Engineer: How does a nanobody grip a mostly helical surface where greasy side chains lie among charged and polar ones? It has to cover the first kind without stranding the second away from water. The target is a putative MerR family transcriptional regulator from the Terrabacteria group, possibly just one domain of it.

The target sequence: MSIQEVSDLMGISSYTLRYYEKIGLLSFVRRDAHGVRQFEPEDLLTLNTVRCLKETGMPLKEIKHYLTLIQEGMASA

The starting nanobody: QVQLQESGGGLVQPGGSLRLSCIASGRTSSINVVGWFRQVPGKERTFVSGINWERGATYYVNSVKGRFTISRDRAKNTVYLQMNSLKPEDTAVYYCAALLFGSPRIYWGQGTQVTVSS

Folding the sequences together gives this model.
């Protein structure tokens, strides 16, 4: 999925998604051979979690730590 | 909180059609996105299609594009998956899933079996 397809499906503006990329909240999304971010469907679940955590005011460092735990397969409550 | 109930699964021959339904109840006013996933035993649940509840924007994975159509009826709190030109590879348990505004949780239905066999 492209960033625009994610924007249309999730109702998150492309501006917000680019901002998330700038501040390092899209590290879980892989890039293709041309350097373009390609969202996998499972990334949408993670993206929704990141949006919710950011909107509650969680510090960036804590959000990034949470993302690290997800990537390592460790469950968090 | 949202509860999801799938229906419409069954046994069909290759080339046949099925229509799945997903009825939502509970906090349905908070629904952002509804999607369909499918799972073959021993494999991960994989995404099939999704629809933005308010605007109706849709997305399909390439393997179902042109064969499957997702739609919603907001008055009935229902999402449909029309599956045409079914192939044996489409055999799976199909799950409805929802993302809500203001919640990081994904809400799952119980699943409905689709079997495509000659």
């Amino acid at each position: 999925m492209s960033i625009q397809e994610v924007s249309d499906l999730m109702g998150i503006s492309s501006y917000t998604l680019r901002y998330y990329e700038k501040i390092g909240l899209l590290s879980f999304v892989r890039r293709d051979a041309h350097g373009v971010r390609q969202f996998e469907p499972e990334d949408l679940l993670t993206l929704n979690t990141v949006r919710c955590l950011k909107e509650t005011g969680m510090p960036l460092k804590e959000i990034k730590h949470y993302l690290t735990l997800i990537q390592e397969g460790m469950a968090s409550a | 909180q949202v509860q999801l109930q799938e229906s419409g699964g069954g046994l069909v021959q290759p080339g046949g059609s099925l229509r799945l339904s997903c009825i939502a109840s509970g906090r349905t006013s908070s629904i952002n996105v509804v999607g369909w996933f499918r799972q073959v035993p021993g494999k991960e649940r994989t995404f099939v299609s999704g629809i933005n509840w308010e605007r109706g924007a849709t997305y399909y994975v390439n393997s179902v594009k042109g064969r499957f159509t997702i739609s919603r009826d907001r008055a009935k709190n229902t999402v449909y998956l029309q599956m045409n030109s079914l192939k044996p590879e489409d055999t799976a348990v199909y799950y409805c899933a929802a993302l809500l505004f203001g919640s990081p949780r994904i809400y799952w239905g119980q699943g409905t079996q689709v079997t495509v066999s000659s």

Analyst: The structures here are computed, as is every verdict on whether binding rises, falls or holds. Numbering is sequential along each chain, with no antibody scheme. In the starting model, the nanobody's CDR1 and CDR2 loops meet the target's early residues, around Leu9 and Met10, while CDR3 lies along the helix bearing Leu45, Asn48 and Cys52. Each candidate is compared with the baseline, the best design so far.

Engineer: What happens to the nanobody with Asn52Phe in CDR2 and Leu99Trp in CDR3?

Analyst: The pair is predicted to weaken binding severely. Asn52 touches the target's Leu9 and hydrogen-bonds to its backbone, while Leu99 rests against the target's Met10 and Asn48. The candidate has no reliable placement, so its contacts are unknown. Phenylalanine cannot supply that hydrogen bond and tryptophan may be too bulky, but either could be responsible.

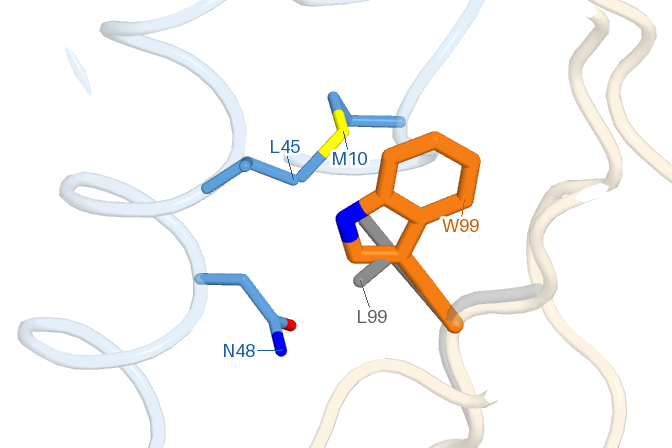
Leu99Trp laid onto the earlier pose near target Met10, Leu45 and Asn48, with the old side chain gray, the new one orange and target residues blue. Throughout, dashed lines are the polar contacts of just the one model drawn; the text follows the consensus of the predictions, so the two can differ.

Engineer: And Phe101Tyr, in CDR3?

Analyst: It outperforms the baseline in silico and is carried forward. Phe101 has no steady partner, whereas tyrosine lies against the target's Arg51. The nanobody's Asn32 also gains a hydrogen bond to that arginine, though Leu99 loses its contacts with target Met10 and Asn48. A ring with a hydroxyl plausibly suits this charged neighbor better than a wholly nonpolar one.

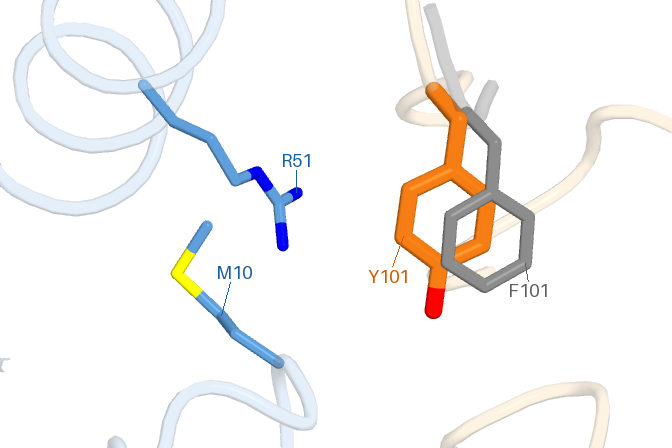
Phe101Tyr with target Met10 and Arg51.

Engineer: What about Ser103Asn, further along that loop?

Analyst: Predicted binding is essentially unchanged, so serine stays. Both residues hydrogen-bond to the target's Asn48 through their own backbone, which a side-chain replacement can leave intact.

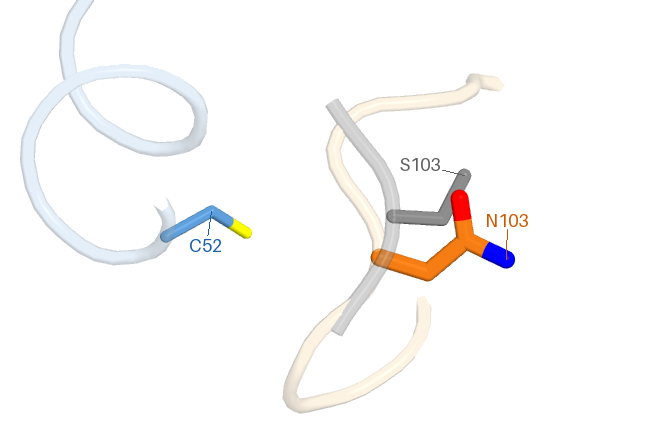
Ser103Asn with target Cys52.

Engineer: Suppose CDR3 takes Gly102Leu and Ile106Val together.

Analyst: That is predicted to impair binding. Gly102 only grazes the target's Cys52, and leucine does little more, brushing Cys52 and Glu55. Valine keeps isoleucine's contact with target Leu45, but Tyr101 comes away from Arg51. Losing a flexible glycine might reshape the loop, although the two effects cannot be separated.

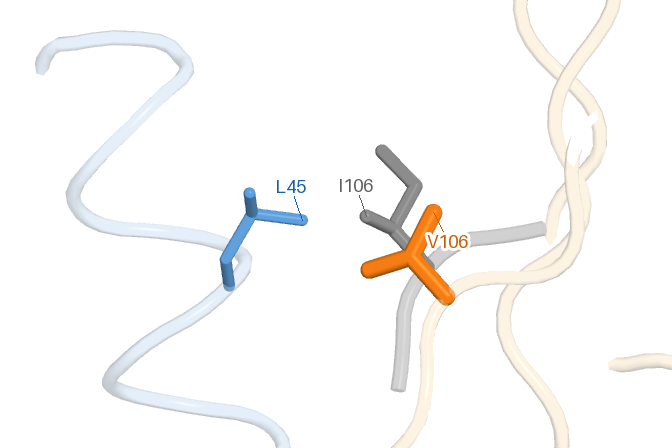
Ile106Val with target Leu45.

Engineer: How does Tyr59Pro fare in CDR2?

Analyst: It underperforms in silico. Tyrosine covers the target's Met1 and Glu5; proline meets Glu5, Asp8 and Leu9 in a shifted pose. The nanobody's Asn32 and Val33 lose their hold on target Met10, and its framework Phe47 moves from target Pro41 to Glu5. Asn32 finds a hydrogen bond to target Asn48, but the nanobody's Glu44 approaches the target's Glu40, pairing like charges. Both the missing aromatic ring and proline's constrained backbone may contribute.

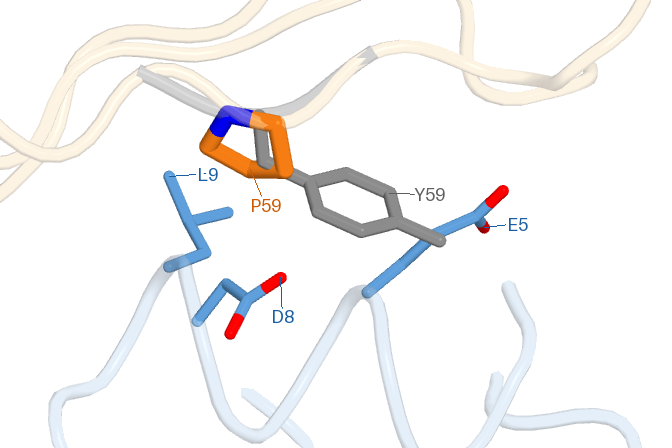
Tyr59Pro with target Glu5, Asp8 and Leu9, the old binder laid onto the new pose.

Engineer: What comes of Gly50Trp in CDR2 with Leu100Met in CDR3?

Analyst: Together they are predicted to strengthen binding, and both enter the baseline. Gly50 scarcely reaches the target's Leu9. Tryptophan spreads across Leu9, Pro41, Leu44 and Leu45 and hydrogen-bonds to the backbone of Pro41, a natural match for a broad ring carrying an NH. The nanobody's Tyr59 gains target Leu9 and Pro41, and its Leu99 gains Leu45, while Val33 gives up Leu9. Position 100 only skims target Asn48 either way. The contacts point to tryptophan, but this pair alone cannot assign credit.

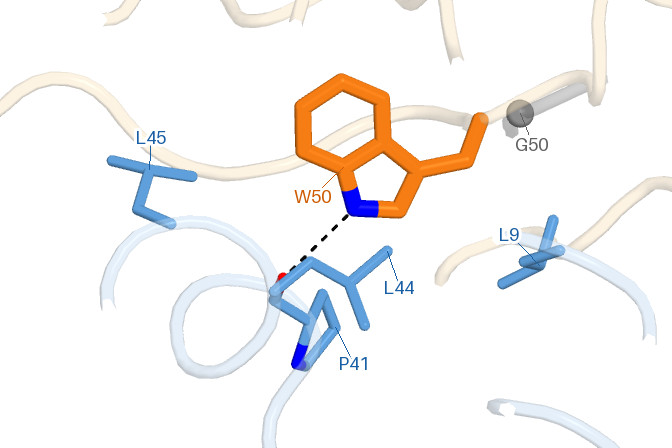
Gly50Trp with target Leu9, Pro41, Leu44 and Leu45.

Engineer: What does Ile106Thr do in CDR3?

Analyst: This replacement is predicted to improve binding, and it joins the baseline. Both side chains sit against the target's Leu45, so the contacts do not explain the gain. Threonine keeps a branched shape while adding a hydroxyl, which might help if the position is partly exposed to water.

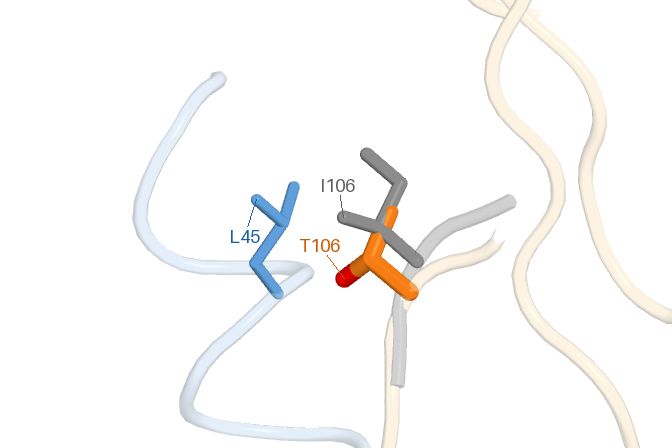
Ile106Thr with target Leu45.

Engineer: And Tyr59Phe, in CDR2?

Analyst: The candidate performs about level with the baseline in silico, and tyrosine remains. Phenylalanine covers the same target residues, Met1, Glu5, Leu9 and Pro41, suggesting that the hydroxyl adds little here.

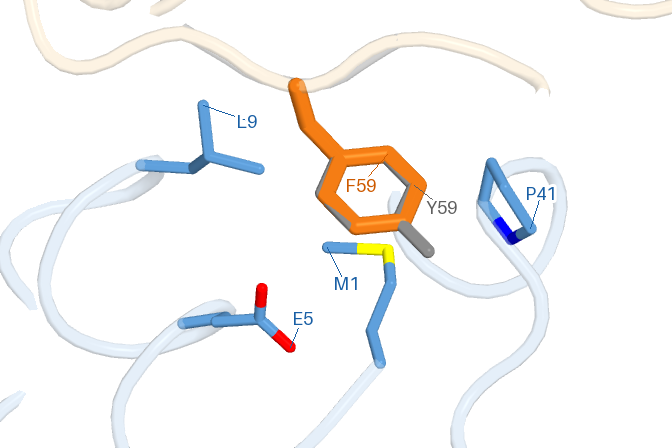
Tyr59Phe with target Met1, Glu5, Leu9 and Pro41.

Engineer: What if Trp50Gly restores the original CDR2 residue?

Analyst: It is predicted to weaken binding sharply. The ring's contacts with target Leu9, Leu44 and Leu45 dwindle to a faint touch on Leu9, and the hydrogen bond to Pro41 disappears. The nanobody's Val33 regains Leu9, but Tyr59 loses Leu9 and Pro41, and Asn32 no longer nestles against target Met10. This isolates the value of Trp50, which appears to fill a gap and support neighboring contacts.

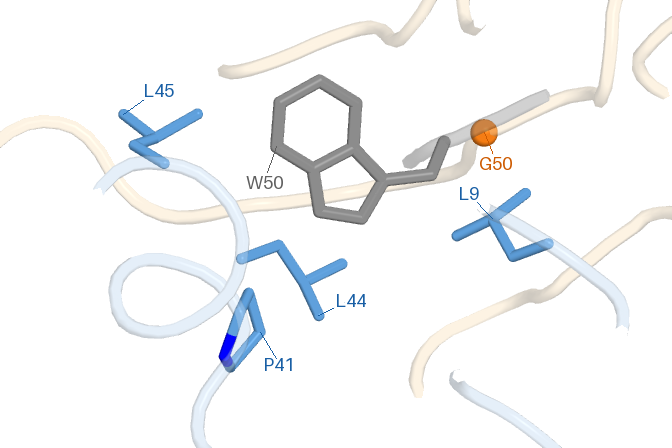
Trp50Gly with target Leu9, Pro41, Leu44 and Leu45.

Engineer: How about Asn32His in CDR1 with Tyr101Phe in CDR3?

Analyst: In silico, the combination underperforms. Histidine preserves asparagine's contact with target Met10 and its hydrogen bonds to the Met10 backbone and Arg51. Phe101, however, drops tyrosine's contact with Arg51, and the nanobody's Val33 loses Met10. That agrees with the earlier preference for tyrosine, though histidine may share the cost.

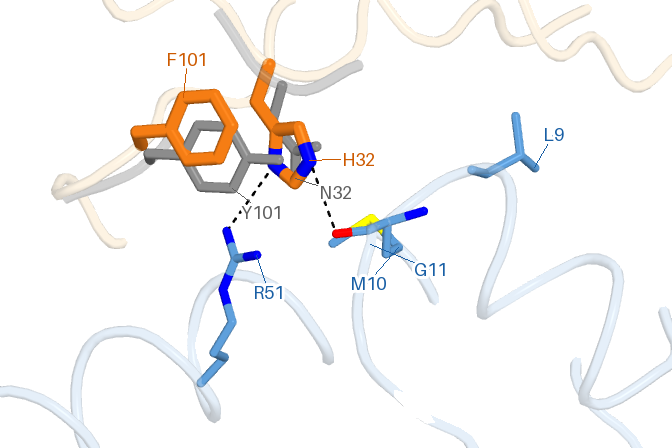
Asn32His and Tyr101Phe with target Leu9, Met10, Gly11 and Arg51.

Engineer: What is the effect of Pro104Ala in CDR3?

Analyst: It is predicted to preserve binding, and the baseline keeps proline. Alanine still lies against the target's Thr49 and Cys52, with the same backbone hydrogen bond to Thr49. A methyl group seems sufficient here.

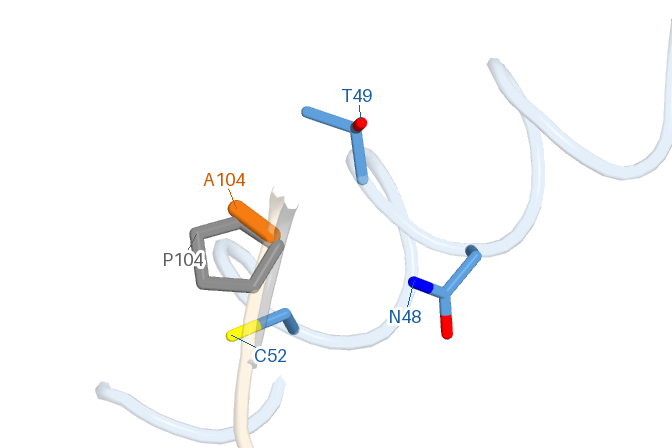
Pro104Ala with target Asn48, Thr49 and Cys52.

Engineer: And Tyr59Ala, back in CDR2?

Analyst: That replacement is predicted to impair binding. Alanine retains the target's Leu9 but falls short of Met1, Glu5 and Pro41. With phenylalanine tolerated and proline also unfavorable, the likely requirement is a broad ring that spans this surface.

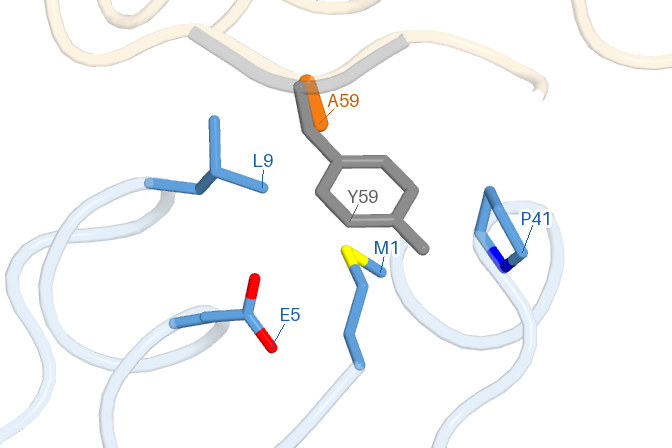
Tyr59Ala with target Met1, Glu5, Leu9 and Pro41.

Engineer: Where does Ser103Phe in CDR3 lead?

Analyst: To no appreciable change in predicted binding, so it is not adopted. The backbone hydrogen bond to target Asn48 persists, and the nanobody's Met100 adds its own to that residue. Serine, asparagine and phenylalanine all fare alike, which suggests this position works through its main chain.

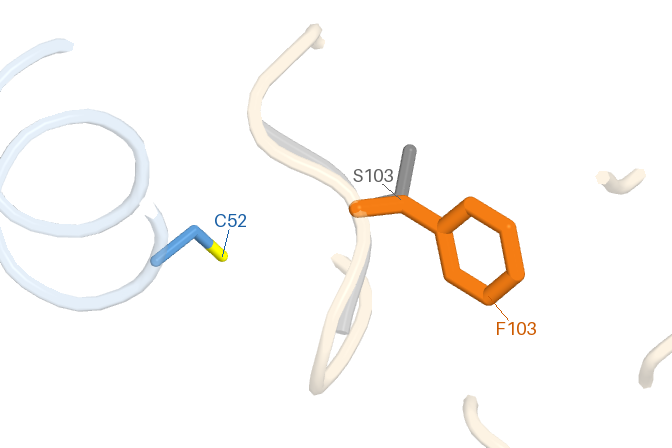
Ser103Phe with target Cys52.

Engineer: Take Leu99Lys and Gly102Met, both in CDR3.

Analyst: This candidate underperforms by a wide margin in silico, with no trustworthy pose from which to read new contacts. In the baseline, Leu99 fits against the target's Leu44, Leu45 and Asn48, while Gly102 hardly meets Cys52. A charge beside those leucines could be costly, and so could a side chain in place of glycine. Neither is isolated.

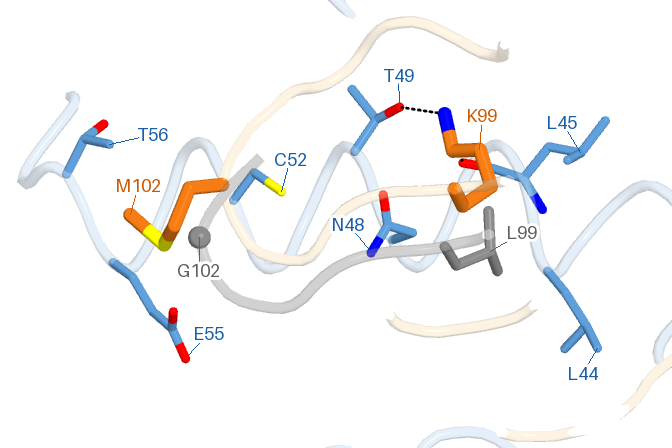
Leu99Lys and Gly102Met with target Leu44, Leu45, Asn48, Thr49, Cys52, Glu55 and Thr56.

Engineer: What about returning to the original CDR3 residue with Met100Leu?

Analyst: Binding is predicted to hold steady, and methionine stays. Either residue makes only glancing contact with the target's Asn48 and Cys52. Alongside the Trp50Gly result, this indicates that tryptophan supplied the gain when the two arrived together.

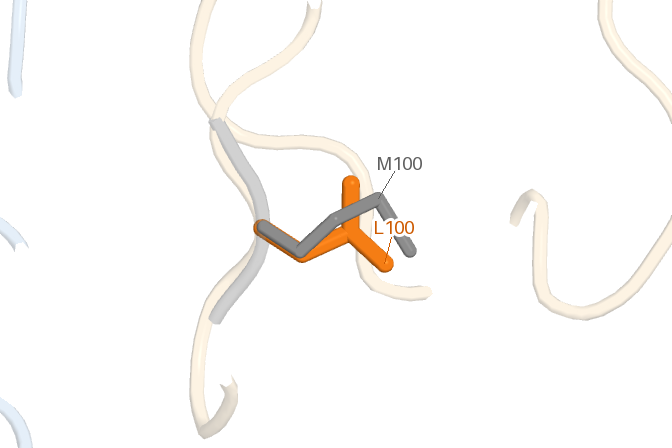
Met100Leu, with no target residue close enough to be drawn.

Engineer: How do Asn52His in CDR2 and Leu99Met in CDR3 turn out?

Analyst: They are predicted to impair binding greatly, and the complex cannot be modelled with confidence. At stake are Asn52's hydrogen bond to the target's Leu9 backbone and Leu99's fit against target Leu44, Leu45 and Asn48. Histidine is still polar and methionine still nonpolar, so exact shape may matter at one or both positions. The pairing leaves open which.

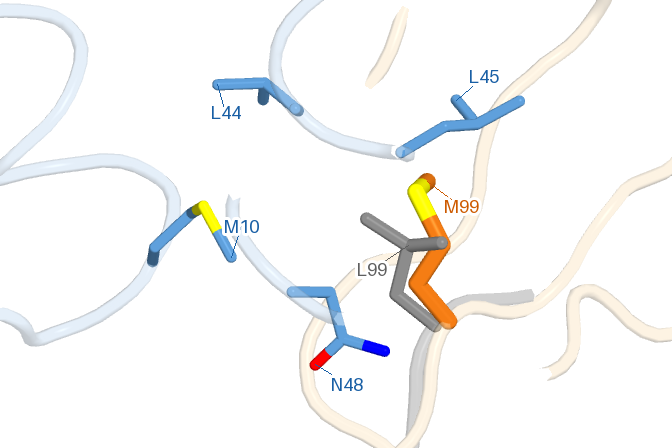
Leu99Met laid onto the earlier pose, with target Met10, Leu44, Leu45 and Asn48.

Engineer: And Arg105Gly, in CDR3?

Analyst: It roughly matches the baseline in silico and is not carried forward. Arginine only brushes the target's Asn48. Glycine makes a backbone hydrogen bond to target Thr49 while the nanobody's Pro104 loses its own, and Met100 gains a backbone bond to Asn48. The loop seems to rearrange its bonds with little net effect.

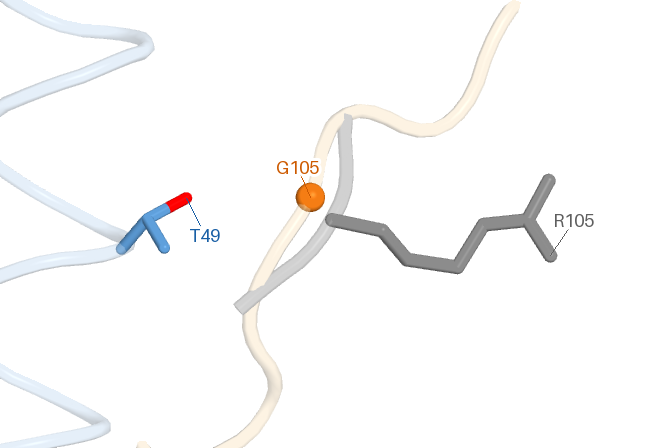
Arg105Gly with target Thr49.

Engineer: Which design comes out best overall?

Analyst: The one carrying Gly50Trp, Leu100Met, Phe101Tyr and Ile106Thr. It is predicted to bind far more strongly than the start, and its interface is modelled with confidence.

Its sequence: QVQLQESGGGLVQPGGSLRLSCIASGRTSSINVVGWFRQVPGKERTFVSWINWERGATYYVNSVKGRFTISRDRAKNTVYLQMNSLKPEDTAVYYCAALMYGSPRTYWGQGTQVTVSS

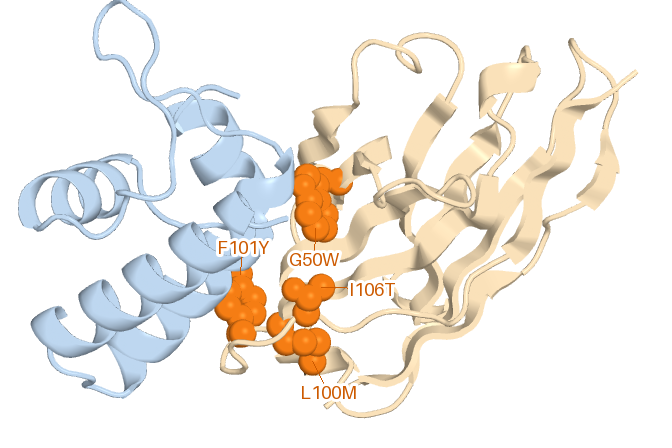
The whole final complex, with the target pale blue, the binder pale orange and side chains that differ from the start as orange spheres.

Engineer: So what does this target want from a binder?

Analyst: The predictions favor aromatic rings suited to their surroundings. Trp50 has the strongest support, covering the target's Leu9, Leu44 and Leu45 and bonding to the Pro41 backbone. Position 59 does well with tyrosine or phenylalanine across target Met1, Glu5, Leu9 and Pro41, and position 101 prefers tyrosine beside target Arg51. Threonine is favored over isoleucine at 106, next to target Leu45, for reasons that remain unclear.

Around these, the models use the nanobody's Asn32 and Asn52 to bond to the target backbone at Met10 and Leu9, and Leu99 to meet the helical leucines. CDR3 contributes backbone bonds to target Asn48 and Thr49, and positions 100, 103, 104 and 105 tolerate the replacements tried.

The predictions argue against stripping the ring from position 50 or 59. They also counsel caution in replacing Asn32, Asn52, Leu99 or Gly102, although that evidence comes only from paired replacements.